A nanobody against a BLUF domain-containing protein

The surface this nanobody covered ran along two helices, a neighboring loop and parts of several strands, and it mixed hydrophobic side chains with charged and polar ones. It belonged to a BLUF domain-containing protein from Sphingobacteriaceae.

Target sequence: MNAHSRPFFALIFVSSVTEILSKEEVSVIVEAERKQSNSNGLSGMAIVLGGNVLRYVEGNEENVIAEFKQASRNYNITNIIKLFDGSIAHRYFENYLFMSNVHPSLSDFKSPEMKEYLEECLSIDSMPMRIIKDFIKNNT

Starting nanobody: EVQLVESGGGLVQAGGSLRLSCAASGSIGSINVMGWYRQAPGKQRVVVASITRDGTTKYSNSVKGRFTISRDNAKNTVYLQMNSLKPEDTAVYYCWLALSLAAKYWGQGTQVTVSS

This is the structural model for those sequences.
């Protein structure tokens, strides 16, 4: 009876930054996180709004969990909070995407095409997309 | 708790060389980015060099060709080899690391003074 599979895993966590990052610092970190995400077959979002960071990570379960463990190694300093984890049937995003209102020029969502893409992903009726949508709404 | 221990600063004649090192310790996993800033007297802190876990480097134009950043992932240590030093390289040099967009740390700095 359980004929469909949920071959992917998704995880959402939030944290406060340890300090405000410069545009150059954010650029270097985003580039490094994007490369690591791509090499591990992961997709999702990194969202910096004010001093708050949300990460949505999807892909192979082992690699998603490893990404969270890396991010949480100094959990007593960053106030990291997991908002969601669970199996999913398909990936919602094709790439690691970045959004920020602190450094808007680094955001992947400047063009009308990319804004429409984000709206389509966030309109999907699922718990993880609702959490991301609410985070953006509550921090903009 | 993450600790950063810097060494290798000091006084050197123009044209000389120094090697800075910075070891990260504590309960930390893979370090995504390591790098160096510097802050000269009366000036803003600026990025000097960075290196990702896979070895991709980036340099400011003022040091390109003279400075080399490297890292030893097994020791969680970053190095800055500084050659052909000039008086304008005089600054406090800070190492920094990032585990994530939320988790950045930096040290107390080490003084580099280049005399003519």
């Amino acid at each position: 009876m359980n004929a469909h599979s949920r071959p992917f895993f998704a995880l959402i966590f939030v944290s406060s930054v340890t300090e405000i990052l410069s545009k150059e610092e954010v650029s270097v970190i985003v580039e490094a996180e994007r490369k690591q995400s791509n090499s591990n077959g992961l997709s999702g979002m990194a969202i910096v709004l004010g001093g708050n960071v949300l990460r949505y990570v999807e892909g192979n379960e082992e690699n998603v969990i490893a990404e969270f463990k890396q991010a949480s190694r100094n959990y007593n300093i960053t106030n990291i909070i997991k908002l969601f984890d669970g199996s999913i049937a398909h990936r919602y995003f094709e790439n690691y995407l970045f959004m920020s209102n602190v450094h808007p020029s680094l955001s992947d969502f400047k063009s009308p095409e990319m804004k429409e893409y984000l709206e389509e992903c966030l309109s999907i009726d699922s718990m993880p997309m609702r959490i991301i949508k609410d985070f953006i709404k509550n921090n903009t | 708790e993450v600790q950063l221990v810097e060494s290798g600063g000091g006084l050197v004649q123009a044209g000389g060389s120094l090697r800075l090192s910075c070891a990260a310790s504590g309960s930390i996993g893979s370090i995504n980015v390591m790098g160096w800033y510097r802050q000269a007297p009366g000036k803003q802190r600026v990025v000097v060099a960075s290196i990702t876990r896979d070895g991709t480097t980036k340099y400011s134009n003022s040091v390109k060709g003279r400075f080399t950043i490297s890292r030893d992932n097994a020791k969680n240590t970053v190095y800055l080899q500084m050659n052909s030093l000039k008086p304008e390289d005089t600054a406090v040099y800070y190492c920094w690391l990032a585990l994530s967009l939320a988790a950045k740390y930096w040290g107390q700095g080490t003084q580099v003074t280049v005399s003519s």

Residue numbers run sequentially along each chain and follow no antibody scheme. All structures and outcomes came from computational prediction, and none was measured.

At the start, CDR3 made most of the contacts. Its Leu101 lay against the target's Ile29, Val30, Glu33 and Phe98, its Ala102 shared a backbone hydrogen bond with the target's Thr18, and its Lys104 formed salt bridges with the target's Glu19 and Glu25. Every substitution was made in the nanobody, on the running best, which began as this design.

Ser100Ala + Leu101Tyr: a far worse binder, by prediction. The nanobody's Ser100 had only grazed the target, whereas Leu101 had sat among largely hydrophobic neighbors. The mutant could not be placed reliably. A bulky phenol may have fitted poorly where leucine had been, but the two substitutions could not be separated.

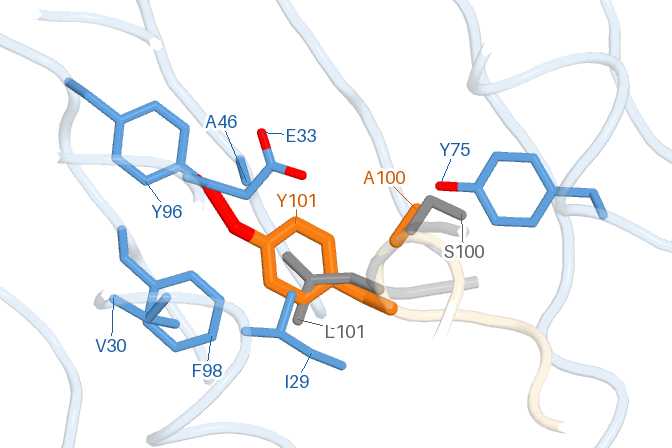
Ser100Ala + Leu101Tyr near the target's Ile29, Val30, Glu33 and Phe98, with old side chains gray, new ones orange and target residues blue. Only one of the repeated predictions is pictured each time, with dashes for its possible hydrogen bonds; a bond that most other predictions lack is treated as absent in the text.

The Gly29Asn + Ser50Ile variant was predicted to bind about equally well. The nanobody's Gly29 had brushed the target's Arg73, and asparagine found no lasting partner. Isoleucine in CDR2 made less contact with the target's Val28 than serine had, while the nanobody's Lys58 came to rest against that valine. Gains and losses apparently balanced, and the starting design stayed.

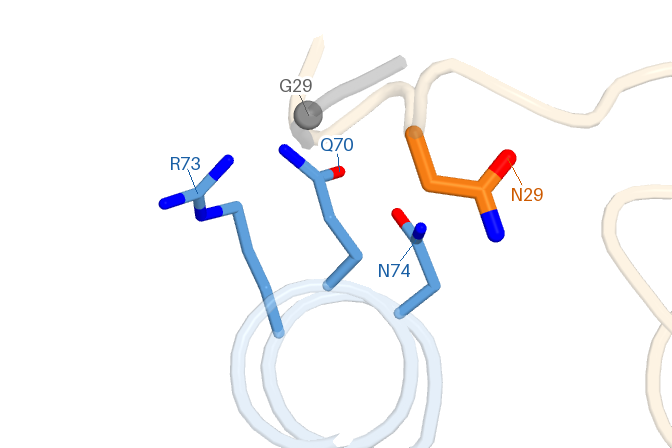
Gly29Asn beside the target's Gln70, Arg73 and Asn74.

For the binder carrying Asn32Phe + Leu99Arg, modelled association was disfavored relative to the running best. The nanobody's Asn32 had skimmed the target's Ala32, Glu33, Gln36 and Gln70, and Leu99 had leaned on the target's Asn74. Both replacements were larger, so crowding was conceivable, but no dependable geometry emerged to show it.

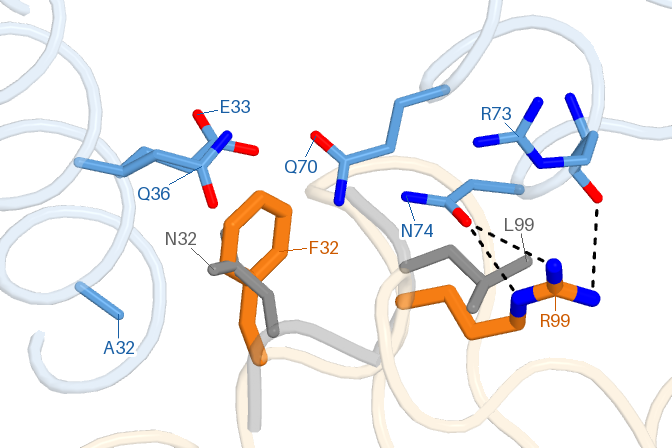
Asn32Phe + Leu99Arg with the target's Ala32, Glu33, Gln36 and Asn74.

Introduced into the binder, Gly29Asp + Lys58Leu lowered the predicted affinity. Both original residues had been peripheral, the glycine near the target's Arg73 and the lysine near its Ser27, Val28 and Glu31. An acid beside an arginine might have seemed promising, yet the mutant's position was left uncertain, and the faint original contacts did not explain the loss.

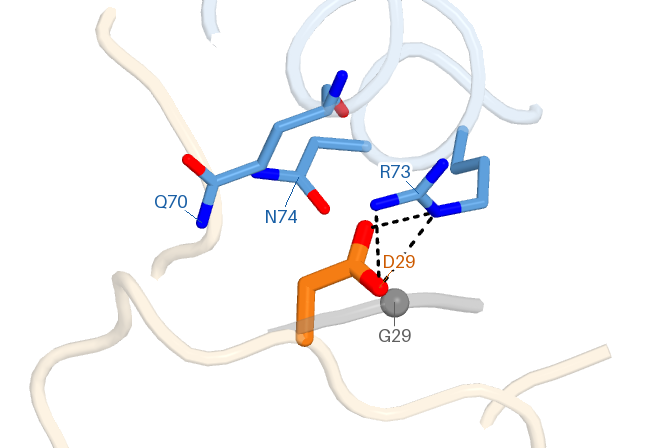
Gly29Asp next to the target's Gln70, Arg73 and Asn74.

The computed outcome of Ser100Ile + Lys104His was a large loss of binding. Besides its salt bridges to the target's Glu19 and Glu25, the nanobody's Lys104 had rested against the target's Leu21. Histidine, being shorter and mostly neutral, was a poor chemical stand-in. That was a plausible cause, although the isoleucine could have contributed and the model offered no trustworthy arrangement.

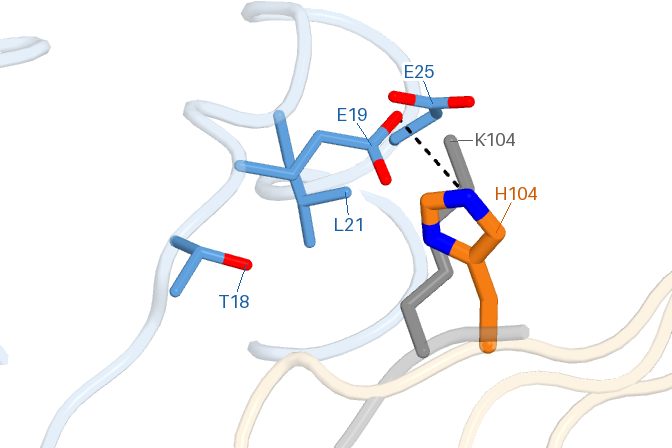
Lys104His among the target's Thr18, Glu19, Leu21 and Glu25.

Gly29Ser + Leu101Ser: a much weaker binder in the model. The nanobody's glycine had contributed little contact, but its leucine had covered the target's Ile29, Val30 and Phe98. A small polar serine could hardly do the same, which probably mattered more than the CDR1 substitution. No convincing complex formed, and the starting design remained the running best.

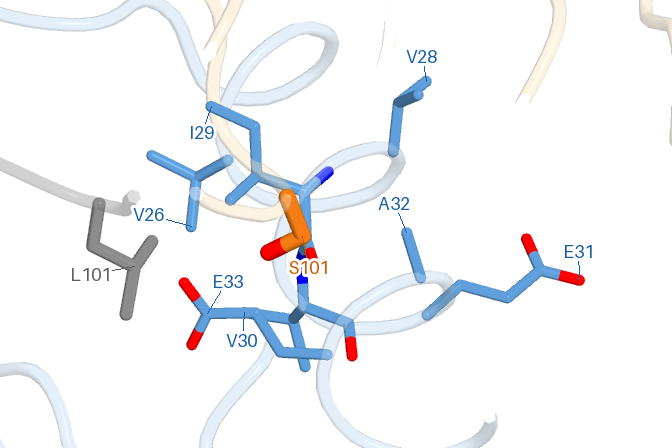
Leu101Ser, laid onto the earlier design's pose, near the target's Val26, Ile29, Val30 and Glu33.

The Ser100Asp + Ala102Ser variant was expected to bind the target better. Where the nanobody's Ser100 had made only glancing contact, aspartate hydrogen-bonded to the target's Tyr75. Its new Ser102 kept alanine's backbone bond to the target's Thr18 and added a hydrogen bond to the target's Ser15. Polar groups thus found polar partners on either side of Leu101, which itself gained contact with the target's Val53. Both substitutions were carried forward, their separate contributions unknown.

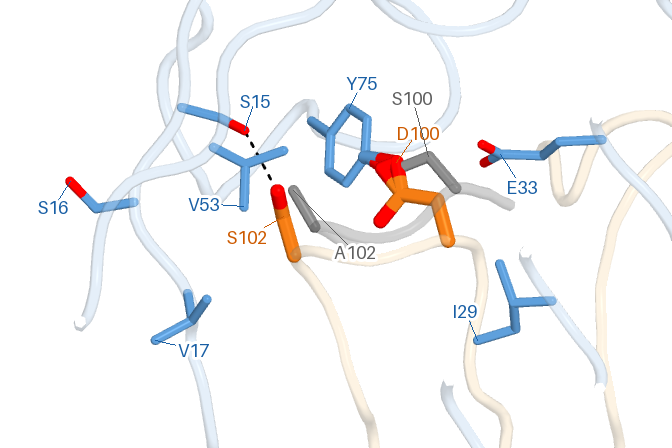
Ser100Asp + Ala102Ser with the target's Ser15, Val53 and Tyr75.

With Gly29Glu + Ser50Asn, predicted association was favored over the running best. The nanobody's Gly29 had scarcely reached the target's Gln70. Glutamate lay along both Gln70 and Arg73, and its backbone hydrogen-bonded to the target's Asn74, as did that of the nanobody's Ser30. Asn50 only brushed the target's Val28, where serine had held no stable contact. Glutamate's greater reach than aspartate or asparagine may have helped settle CDR1, though it was never tested alone. This pair joined the running best.

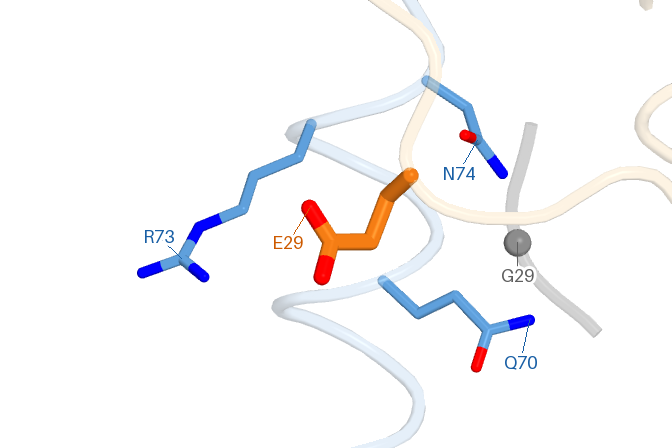
Gly29Glu alongside the target's Gln70, Arg73 and Asn74.

Introduced on its own, Asn32Val improved the computed affinity. The nanobody's Asn32 by now rested against the target's Ile29, and valine did the same, while the nanobody's Leu101 lost contact with the target's Val48. The contacts therefore did not explain the gain. A compact nonpolar side chain may simply have suited an isoleucine neighbor better than an amide did. Val32 was kept.

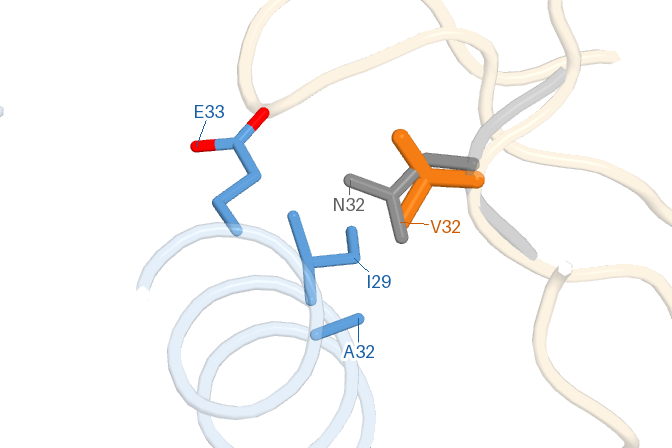
Asn32Val near the target's Ile29, Ala32 and Glu33.

The predicted result of Leu99Arg + Leu101Ile was a steep loss of binding. Arginine kept leucine's contact with the target's Asn74 and added hydrogen bonds to it and to the backbone of the target's Arg73. Isoleucine retained the target's Ile29 and Phe98 and also reached its Val48 and Val53. However, the nanobody's Glu29 and Ser30 lost their backbone bonds to that same Asn74. The arginine may have displaced CDR1, gaining its own contacts at a neighbor's expense.

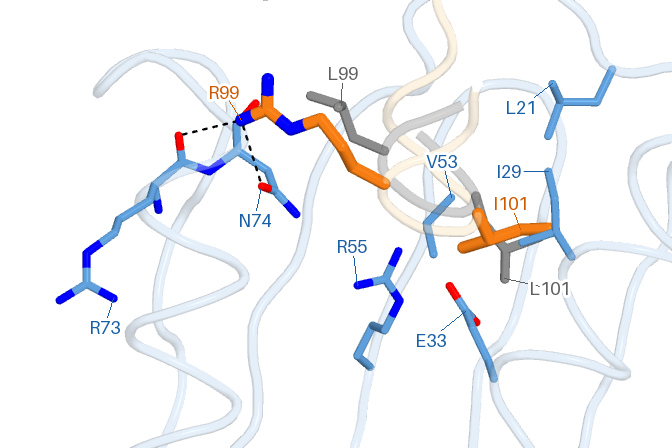
Leu99Arg + Leu101Ile with the target's Ile29, Val53, Arg73 and Asn74.

Ser27Leu: no change in predicted binding. Serine and leucine alike stayed at the fringe of the target's Arg73 and Asn74, and the nanobody's Glu29 slipped off the target's Gln70 at no evident cost. The extra hydrophobic bulk apparently had little to bury against, and Ser27 was retained.

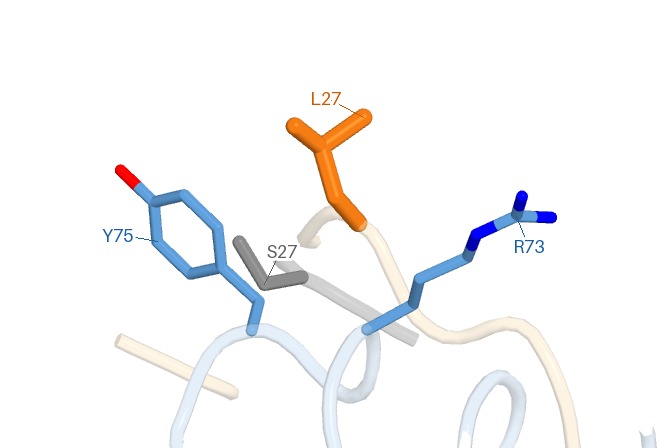
Ser27Leu near the target's Arg73 and Tyr75.

The Leu101Tyr + Ala103Lys variant bound far worse, according to the model. Tyrosine spread beyond leucine's partners, the target's Ile29 and Phe98, to its Val26, Val30, Ala46 and Val48, and hydrogen-bonded to its Tyr96. But lysine gave up alanine's contact with the target's Tyr75, and the nanobody's Ser102 lost both that tyrosine and its bond to the target's Ser15. The larger side chains seemed to have shifted CDR3, and the tyrosine's broader contact did not compensate.

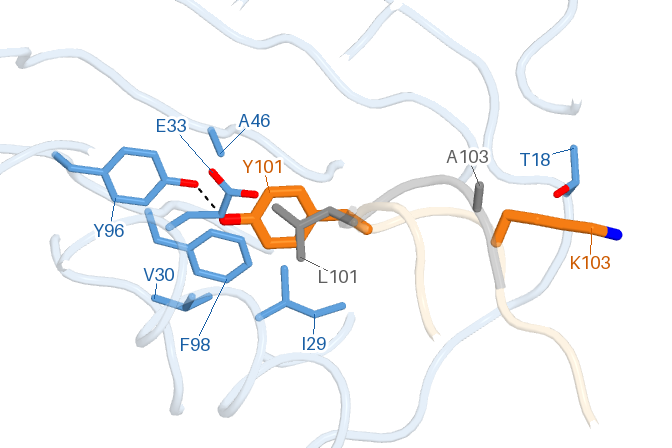
Leu101Tyr + Ala103Lys with the target's Thr18, Ile29, Tyr96 and Phe98.

For the binder carrying Thr52Leu + Ser102Ala, modelled association was on par with the running best. Leucine extended threonine's contact with the target's Ala32 to its Glu31, which also gained a salt bridge from the nanobody's Lys58. Alanine lost the bond to the target's Ser15 and traded the target's Tyr75 for Val53, but preserved the backbone bonds to its Thr18. The serine hydroxyl thus looked dispensable, unless gains elsewhere masked its loss. Neither substitution was kept.

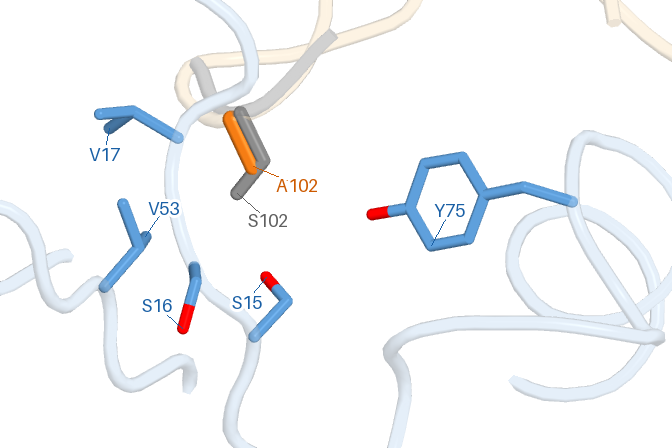
Ser102Ala beside the target's Ser15, Val53 and Tyr75.

Introduced into the binder, Ile28Leu + Leu101Pro severely compromised the predicted affinity. The nanobody's Ile28 had only skirted the target's Arg73 and Asn74, and leucine was a conservative replacement. Proline removed the side chain that had reached the target's Ile29 and Phe98, and it would also constrain the CDR3 backbone. It was the likelier cause, though the model could not settle on a placement.

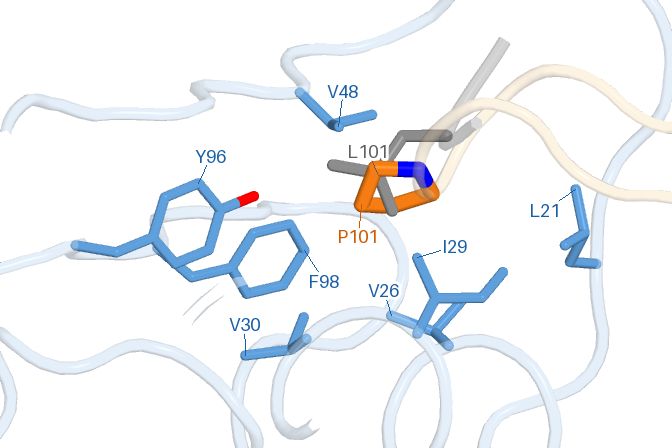
Leu101Pro near the target's Val26, Ile29, Val48 and Phe98.

The computed outcome of Asp100Val was a large loss of binding. The nanobody's aspartate had rested against the target's Tyr75 and hydrogen-bonded to it, and with valine no credible complex was found. Valine's side chain could not form that bond, and its branching may have disturbed the loop. As a lone substitution, it tied the loss to this position.

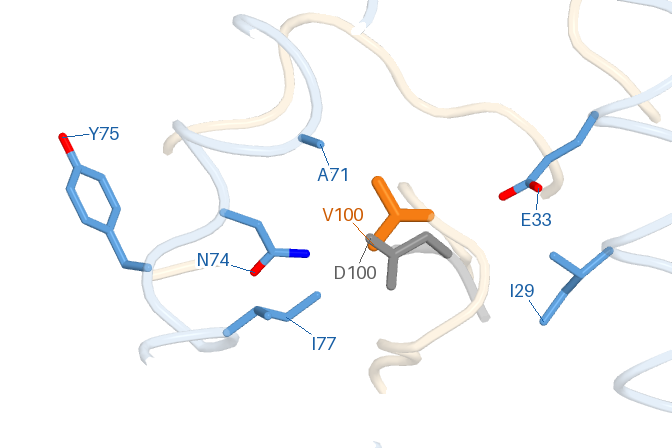
Asp100Val with the target's Ile29, Glu33, Asn74 and Tyr75.

The best design overall carried Gly29Glu + Asn32Val + Ser50Asn + Ser100Asp + Ala102Ser. It was predicted to bind far better than the starting nanobody, with a confidently modelled interface.

Final nanobody: EVQLVESGGGLVQAGGSLRLSCAASGSIESIVVMGWYRQAPGKQRVVVANITRDGTTKYSNSVKGRFTISRDNAKNTVYLQMNSLKPEDTAVYYCWLALDLSAKYWGQGTQVTVSS

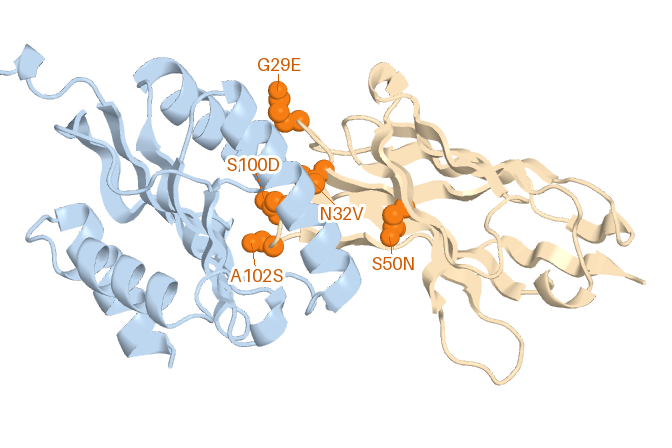
The final complex, with the target pale blue, the nanobody pale orange and side chains that differ from the start as orange spheres.

Taken together, the predictions favored a binder with a snug hydrophobic center and polar attachments around it. At the center, they favored the nanobody's Leu101 against the target's Ile29 and Phe98, with a compact Val32 also on that isoleucine. Every mutant that replaced Leu101 was predicted to be far worse, although each carried another substitution too.

Around the center, the predictions favored aspartate at nanobody position 100 for the target's Tyr75, and serine or alanine at 102, with the backbone bonded to the target's Thr18. They supported keeping Lys104 between the target's Glu19 and Glu25, and, in CDR1, Glu29 along the target's Gln70 and Arg73, with backbone bonds to its Asn74. They argued against valine at nanobody position 100 and, on the evidence of paired substitutions, against arginine at 99, lysine at 103 and histidine at 104. Extra contacts were not favored where they came with the loss of those holding CDR1 and CDR3 in place.